Interviewer: The target is a peptidase A2 domain-containing protein from a Gemmatimonadota bacterium: MILSFALPVMCCLKDGMQHFEDNFMFILPIRSTRNLITAYVRLFHGSKRGSAYVALDTGATSTLLTPSLVQQLELEPTTAPYRIASATGVEMVRGYRLGCMQLGEEKLENLEITAMPLPGQLQLDGLIGLNFLSHFIVTFDFQIMQVRMERIIA

The starting design is an 88-residue minibinder: DERNSFFDIGEFRVIFAGATYEVDRRNIVSETGDSVTYRARADNSPIRLRVRVRVVERDGILYDRITFTFRDANGRVIRIKELDLLRQ

Computed backbone of the complex, before any changes:
Amino acid sequence: MILSFALPVMCCLKDGMQHFEDNFMFILPIRSTRNLITAYVRLFHGSKRGSAYVALDTGATSTLLTPSLVQQLELEPTTAPYRIASATGVEMVRGYRLGCMQLGEEKLENLEITAMPLPGQLQLDGLIGLNFLSHFIVTFDFQIMQVRMERIIA
Amino acid sequence: DERNSFFDIGEFRVIFAGATYEVDRRNIVSETGDSVTYRARADNSPIRLRVRVRVVERDGILYDRITFTFRDANGRVIRIKELDLLRQ
């Protein structure tokens, strides 16, 4: 509660709270027929480009992309294979580093990625994890049924 | 860390009925093996917010179901909202 806003360094160091010219914000709708919060993102790695339909996933410290998308972008592994629990069980995965992920107008560079298959019925290309989400103040606005995300300016 | 990562997404807020609620993972009301419940209040509002995070399964897929329950000063429920976040 207080700690999120009581980090006055983040609120006061950047003029995002007092001035809002440099505050980046993007909005995702809360849909009545689906409880997932989803978005399209653009992906850049060197000269390779892609897009992904992703969902918010607060249960992951790393952002996840499907193996086919990792291969398409020609990402290079940054870890040896390791085991991870997933929504469908236990998987063998590797870590990768993505040059850039763009959500709305906000770009995050050098993002840690885990390559892992997702259940096909989800029709998702990836999951946005905490290493992306921790850069934002997330507002669940139930008056207008939107999720708003404002970048935390360091 | 695993069951409550929902609140590790940085600073997070809830807006309802003209009030802004800041939710802090340290304000735990209860915790079980598959569920944690937090209580939040907004300054200058008598409406209280309880946020429950519970693991649910749908079609073989595990989710963190986030239930936002708004109560008046007498404890009467006036609104419930739910979101699902995929679980890793």

How does it sit?

Designer: The binder's first strand pairs with the target's backbone from Val138 to Phe142, while its seventh strand pairs at the target's Asn35. Hydrophobic binder side chains gather around the target's Phe140 and Phe142, and others reach its Leu122 and Leu127. All structures and binding effects here come from a prediction model, not from laboratory tests.

Interviewer: The first round combines Glu11Arg and Lys81Phe. What happens?

Designer: The binder's Glu11, in a loop, grazes the target's Ile137, and Lys81, on strand seven, rests on its Phe142. The pair is predicted to boost binding and becomes the current lead. Arg11 settles against Ile137, while Phe81 touches both Phe142 and Met145. A ring plausibly suits that oily patch better than a charged lysine, though either mutation could be responsible.

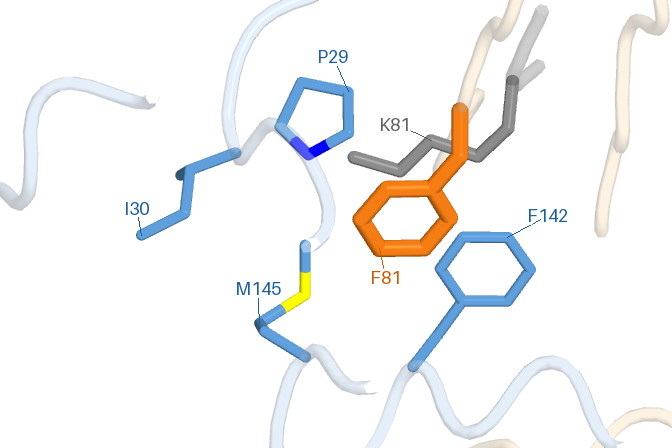
Lys81Phe near the target's Phe142 and Met145, with the old side chain gray, the new one orange and target residues blue. Only one of the repeated predictions is pictured each time, with dashes for its possible hydrogen bonds; the text follows the consensus of the predictions, so the two can differ.

Interviewer: What about Arg58Lys, on strand five?

Designer: Arg58 only brushes the target's Arg34. The ranking is about level, so the lead stands. Lysine finds no lasting contact, and there seems to have been little to lose.

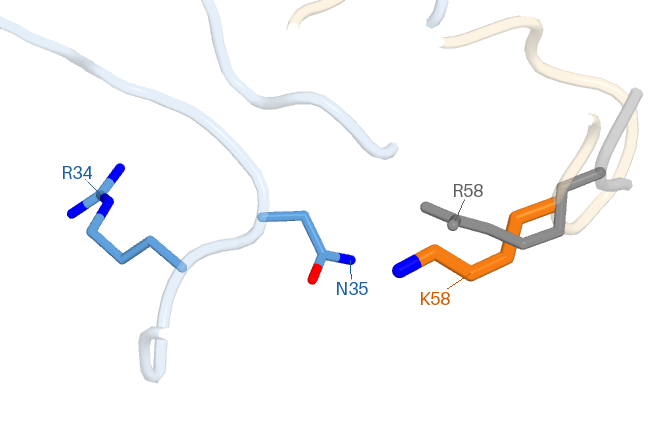
Arg58Lys beside the target's Arg34 and Asn35.

Interviewer: And Asp8Ala?

Designer: This loop aspartate leans on the target's Leu130. Expected affinity hardly moves, and the mutation is not kept. Alanine just skims the target's Thr58 and Leu130, suggesting that the aspartate contributes little.

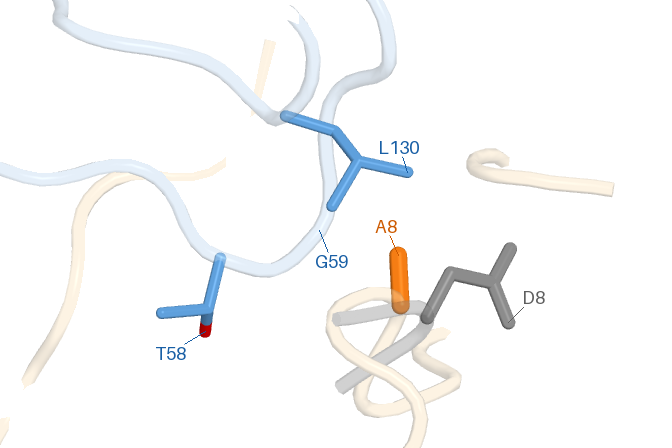
Asp8Ala near the target's Thr58, Gly59 and Leu130.

Interviewer: How do Asn4Thr and Arg79Glu fare together?

Designer: Neither Asn4, in the opening loop, nor Arg79, on strand seven, has a stable contact with the target. The calculation is indifferent, and the lead stays. Thr4 remains free and Glu79 only grazes the target's Met1, so both positions look peripheral.

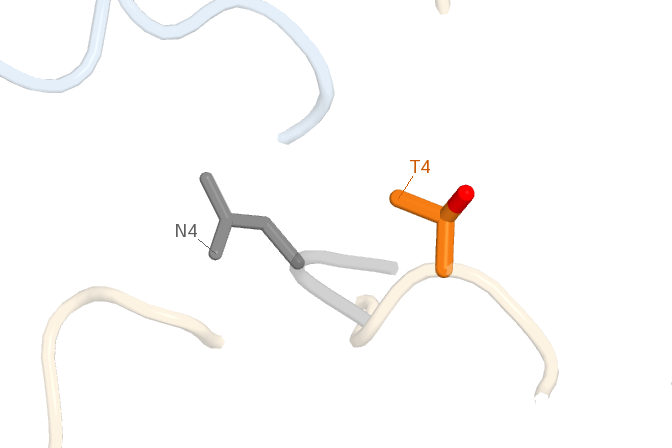
Asn4Thr, with the old binder laid onto the new pose and no target residue close enough to draw.

Interviewer: What does Phe12Asp do?

Designer: Phe12, on the first strand, lies against the target's Phe140. The variant ranks lower and is dropped. Aspartate only brushes the target's Val138, and the binder's Phe68 also loses touch with Phe140. Replacing a ring with a charge probably disrupts this hydrophobic cluster.

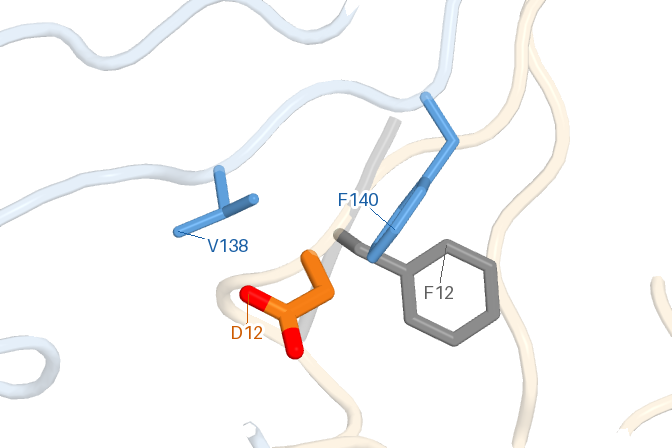
Phe12Asp by the target's Val138 and Phe140.

Interviewer: And Leu83Phe, on strand seven?

Designer: Leu83 touches the target's Leu28, Pro29 and Phe140. The change is expected to enhance affinity and joins the current lead. Phenylalanine keeps Leu28 and Pro29, and trades Phe140 for Ile37 and Phe142. The larger ring likely fills this nonpolar pocket more completely.

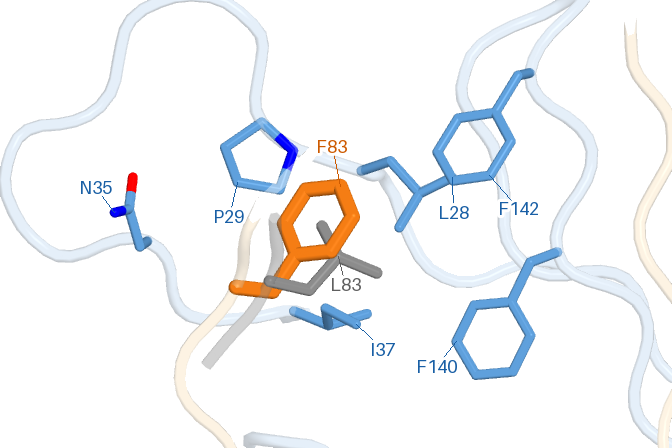
Leu83Phe among the target's Leu28, Pro29, Ile37, Phe140 and Phe142.

Interviewer: The next round brings Ile9Tyr, Arg58Met and Leu86Ala.

Designer: In the current lead, the loop residue Ile9 touches the target's Thr58 and Val138. The binder's Arg58 lies against the target's Arg34 and hydrogen-bonds to the backbone there and at Thr33. Leu86, on strand seven, meets the target's Leu122 and Leu127. The calculation disfavors the trio, so it is discarded. Tyr9 and Met58 hold no steady contacts, and Ala86 gains a backbone bond to the target's Leu56 but loses both leucines. Lost hydrophobic packing is a likely cause, though no single mutation can be blamed.

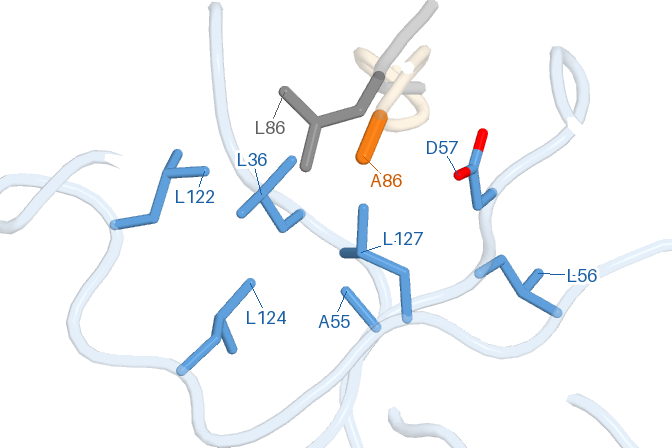
Leu86Ala near the target's Leu56, Leu122 and Leu127.

Interviewer: What about Ile15Gln with Leu86Lys?

Designer: Ile15, on the first strand, touches the target's Thr139, Asp141 and Gln143, and pairs with its backbone at Phe140 and Phe142. Leu86 has its two leucine partners. This combination is predicted to diminish binding and is set aside. Gln15 keeps the pairing and hydrogen-bonds to the target's Arg148, but gives up Thr139 and Gln143. Lys86 still reaches both leucines, although it brings a charge near them. Either change could be costly.

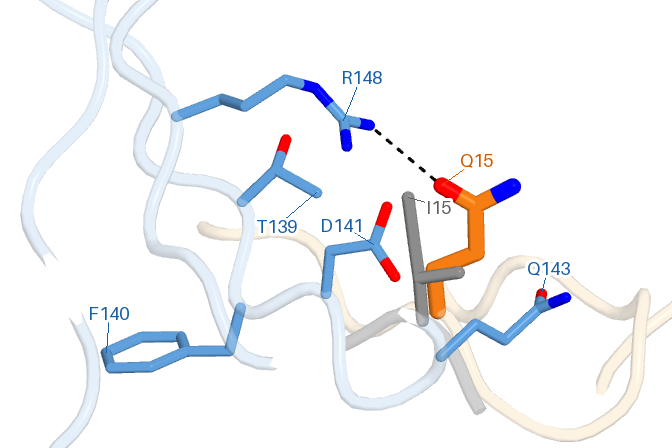
Ile15Gln near the target's Thr139, Asp141, Gln143 and Arg148.

Interviewer: And Asp84Thr alone?

Designer: Asp84, on strand seven, pairs backbone to backbone with the target's Asn35. Threonine ranks lower, so aspartate stays. The pairing survives, and although the binder's Ile15 slips off the target's Gln143, the contacts offer no clear explanation.

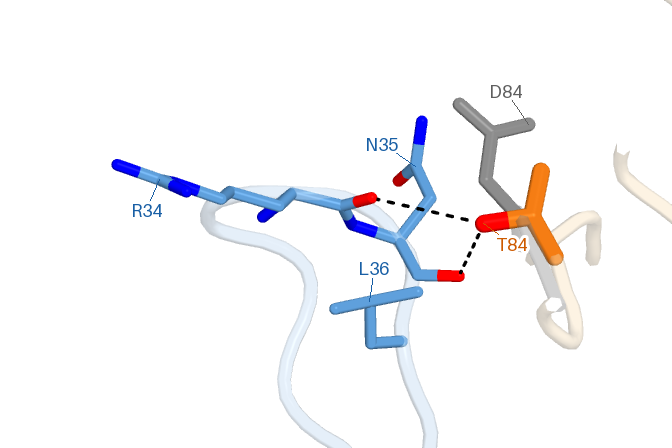
Asp84Thr alongside the target's Arg34, Asn35 and Leu36.

Interviewer: How does the set Asp8Arg, Gly10Lys and Arg54Ser do?

Designer: Asp8 rests on the target's Leu130, while Gly10 in the same loop and Arg54 on strand five have no regular partners. The set is favored by the calculation, and all three enter the current lead. Arg8 pairs with the backbone of the target's Thr58, hydrogen-bonds to that of Gly59, and lies against Gly59, Thr61 and Leu130. Lys10 and Ser54 stay unengaged. Arginine's reach and hydrogen-bond donors may anchor the loop, but its effect is not isolated.

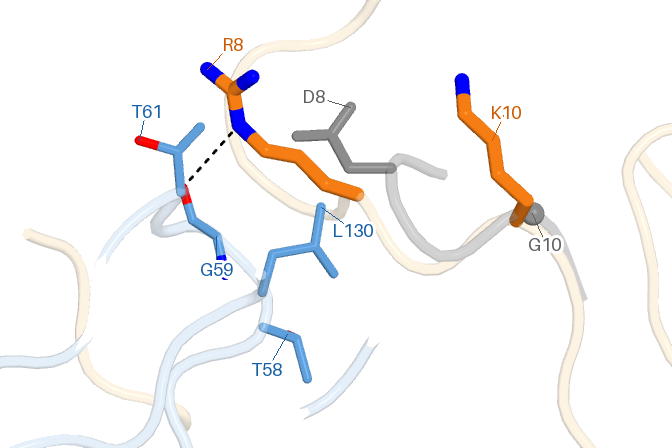
Asp8Arg and Gly10Lys, with the target's Thr58, Gly59, Thr61 and Leu130.

Interviewer: What happens with Phe68Pro?

Designer: Phe68, on strand six, spans the target's Phe140 and Phe142. Proline is expected to reduce affinity and is not adopted. It reaches only Phe142. Besides shrinking the aromatic cluster, it removes a backbone hydrogen-bond donor, which may strain the binder's sheet.

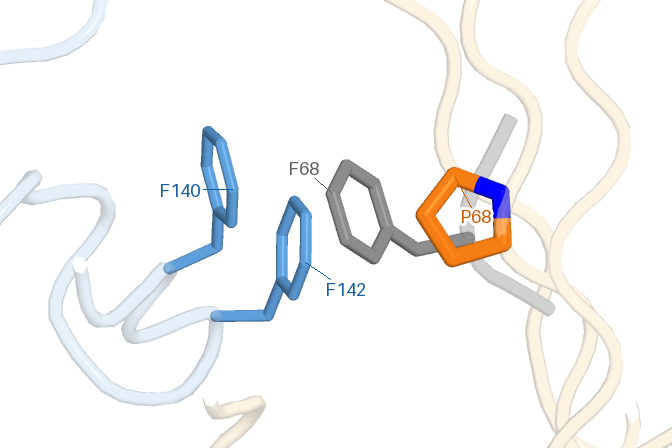
Phe68Pro facing the target's Phe140 and Phe142.

Interviewer: And Val14Met with Phe83Asn?

Designer: Val14, on the first strand, touches the target's Phe142, and Phe83 sits among its Leu28, Pro29, Ile37 and Phe142. The pair ranks far lower, leaving the lead in place. Met14 retains Phe142, but Asn83 keeps only Ile37 and bonds to the backbone of the target's Asn35. The pose shifts, and the binder's Arg8 loses its hydrogen bonds. A small polar residue probably leaves the pocket underfilled, though methionine may contribute too.

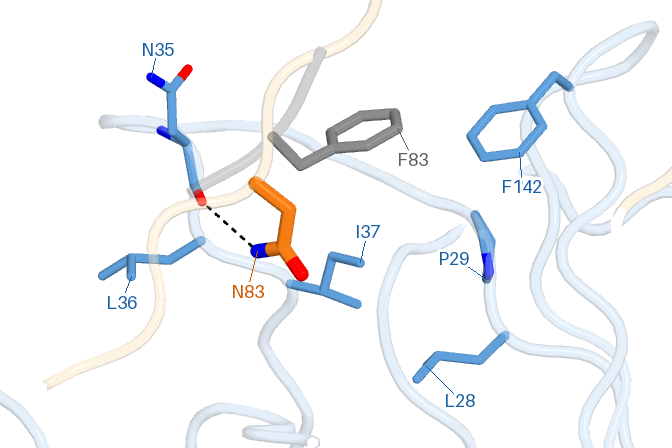
Phe83Asn among the target's Leu28, Pro29, Asn35, Ile37 and Phe142.

Interviewer: What about Phe6Pro and Ile15Leu?

Designer: Phe6, in the opening loop, skims the target's Thr58 and Gly59, while Ile15 has its backbone pairing and three side-chain partners. Together they are predicted to diminish binding, and neither is kept. Pro6 grazes Thr58. Leu15 preserves the pairing and the target's Asp141 but, like glutamine, loses Thr139 and Gln143. Isoleucine's branching close to the backbone may fit this strand best, although both substitutions came with another mutation.

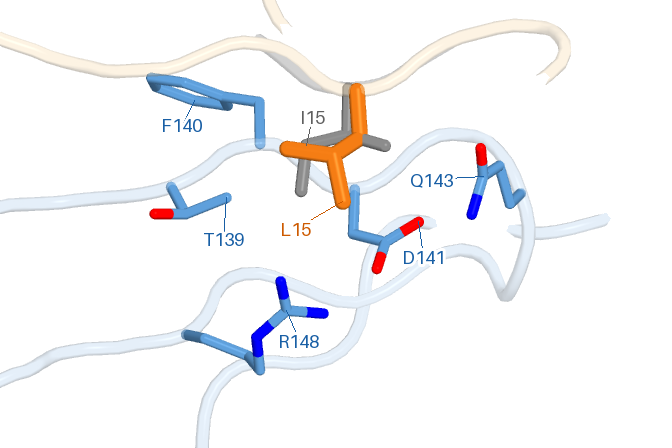
Ile15Leu near the target's Thr139, Asp141 and Gln143.

Interviewer: This round pairs Phe81Tyr with Leu86Phe.

Designer: Phe81 touches the target's Phe142 and Met145, and Leu86 now meets its Leu36, Leu122 and Leu127. Predicted binding is essentially unchanged, so the lead holds. Tyr81 keeps the same partners. Phe86 adds the target's Ala55, Asp57 and Leu124, plus backbone bonds to Leu56 and Gly59, while the binder's Ile61 loses the target's Gln121. Both rings seem tolerated, but extra contacts need not improve a design.

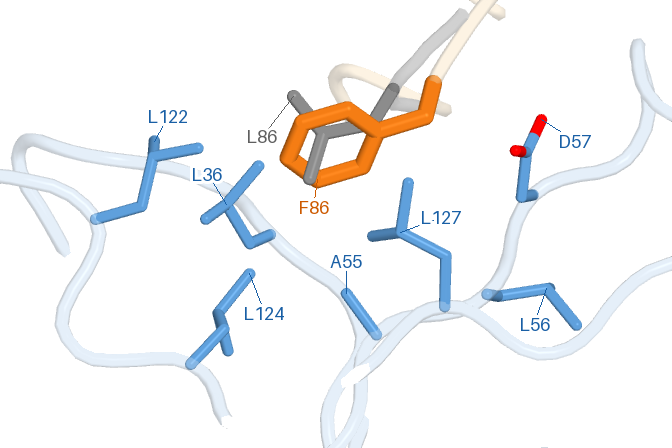
Leu86Phe amid the target's Leu36, Ala55, Asp57, Leu122, Leu124 and Leu127.

Interviewer: And Arg58Asn with Glu82Gln?

Designer: Arg58 rests on the target's Arg34 and bonds to the backbone there and at Thr33. Glu82, on strand seven, brushes its Asn35. The variant ranks about the same and is not carried forward. Asn58 lets go of the target, and Gln82 still just brushes Asn35. Those arginine bonds appear dispensable, perhaps because water can replace them.

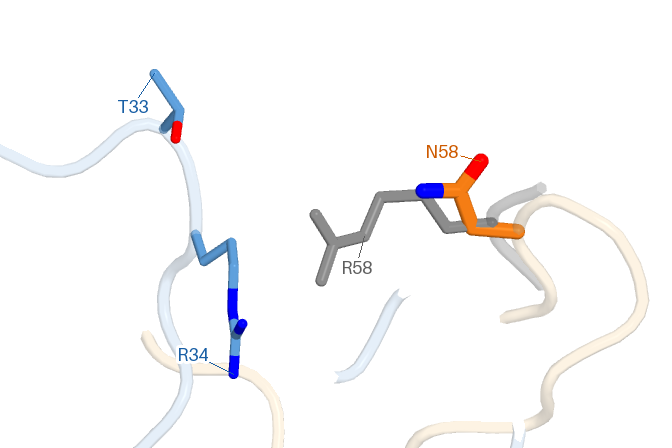
Arg58Asn near the target's Thr33 and Arg34.

Interviewer: How do Arg8Lys and Phe68Leu fare?

Designer: Arg8 holds the target's Thr58, Gly59, Thr61 and Leu130, while Phe68 bridges its Phe140 and Phe142. The calculation disfavors this pair, and the lead is unchanged. Lys8 loses Thr61 and the hydrogen bond to Gly59. Leu68 loses Phe140, and the binder's Phe70 and Phe83 come off Phe142. Both replacements conserve general chemistry, so shape may matter at one or both sites.

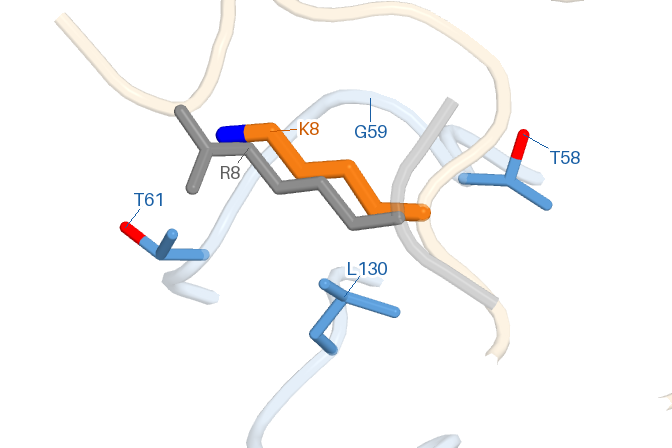
Arg8Lys by the target's Thr58, Gly59, Thr61 and Leu130.

Interviewer: What about Arg11Asp, Phe12Leu and Phe83Arg together?

Designer: Arg11 has no steady partner at this stage, Phe12 touches the target's Phe140, and Phe83 occupies its pocket. The set is expected to reduce affinity sharply and is dropped. Asp11 gains a backbone pairing with the target's Val138, and Leu12 touches Val138 and Phe140. Arg83 abandons the ring's partners for the target's Ile30, Asn35 and Phe140, and the binder's Arg8 again loses its hydrogen bonds. A charge is probably ill suited to the pocket, though the other mutations may share the blame.

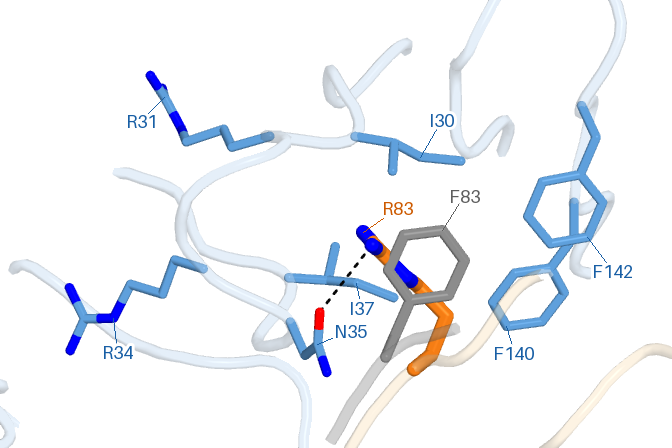
Phe83Arg near the target's Ile30, Asn35, Ile37, Phe140 and Phe142.

Interviewer: And Phe68Met, Phe81His and Phe83Leu?

Designer: All three binder rings touch the target's Phe142. Phe68 also reaches its Phe140, Phe81 its Met145, and Phe83 its Leu28, Pro29 and Ile37. The calculation strongly disfavors the combination, so the lead stays. Met68 keeps both partners, but His81 loses Met145 and Leu83 touches only Phe140. Thinning the aromatic cluster is the likely cause, consistent with phenylalanine outranking leucine at 83 earlier.

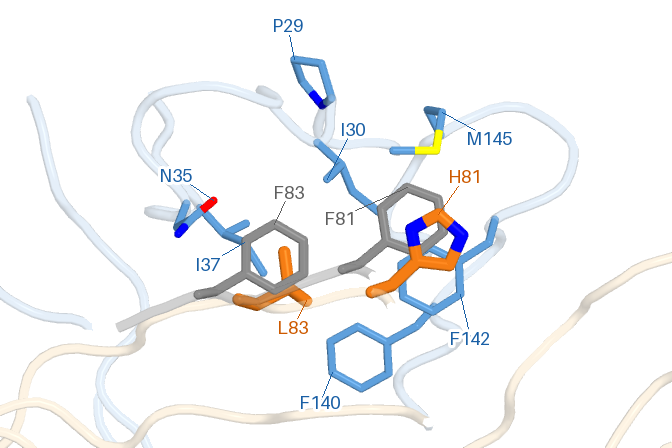
Phe83Leu and Phe81His, with the target's Pro29, Ile37, Phe140, Phe142 and Met145.

Interviewer: Which design comes out best overall?

Designer: The one carrying Asp8Arg, Gly10Lys, Glu11Arg, Arg54Ser, Lys81Phe and Leu83Phe. It ranks far higher than the start, and its interface is predicted with confidence.

Its sequence is: DERNSFFRIKRFRVIFAGATYEVDRRNIVSETGDSVTYRARADNSPIRLRVRVSVVERDGILYDRITFTFRDANGRVIRIFEFDLLRQ

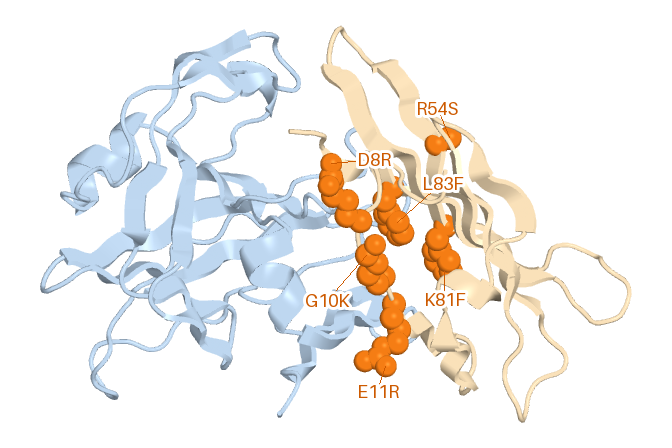
The whole final complex, with the target pale blue, the binder pale orange and side chains that differ from the start as orange spheres.

Interviewer: What does this target want from a binder?

Designer: The predictions favor backbone pairing along the target's Val138 to Phe142 and at its Asn35, with an aromatic cluster around its Phe140 and Phe142. Single mutations support phenylalanine at binder positions 12, 68 and 83, the last filling the pocket by the target's Leu28, Pro29 and Ile37. They also favor aspartate over threonine at 84, for unclear reasons.

Evidence from combined mutations is less certain. It points to an aromatic ring at binder position 81, isoleucine at 15, a sizable hydrophobic residue at 86, and arginine at 8 to grip the target's Thr58 loop. The binder's positions 4, 58, 79 and 82 seem more forgiving.

The predictions argue against charged or small polar residues in the hydrophobic cluster, against proline at 68, and against trading snug nonpolar packing for an extra hydrogen bond.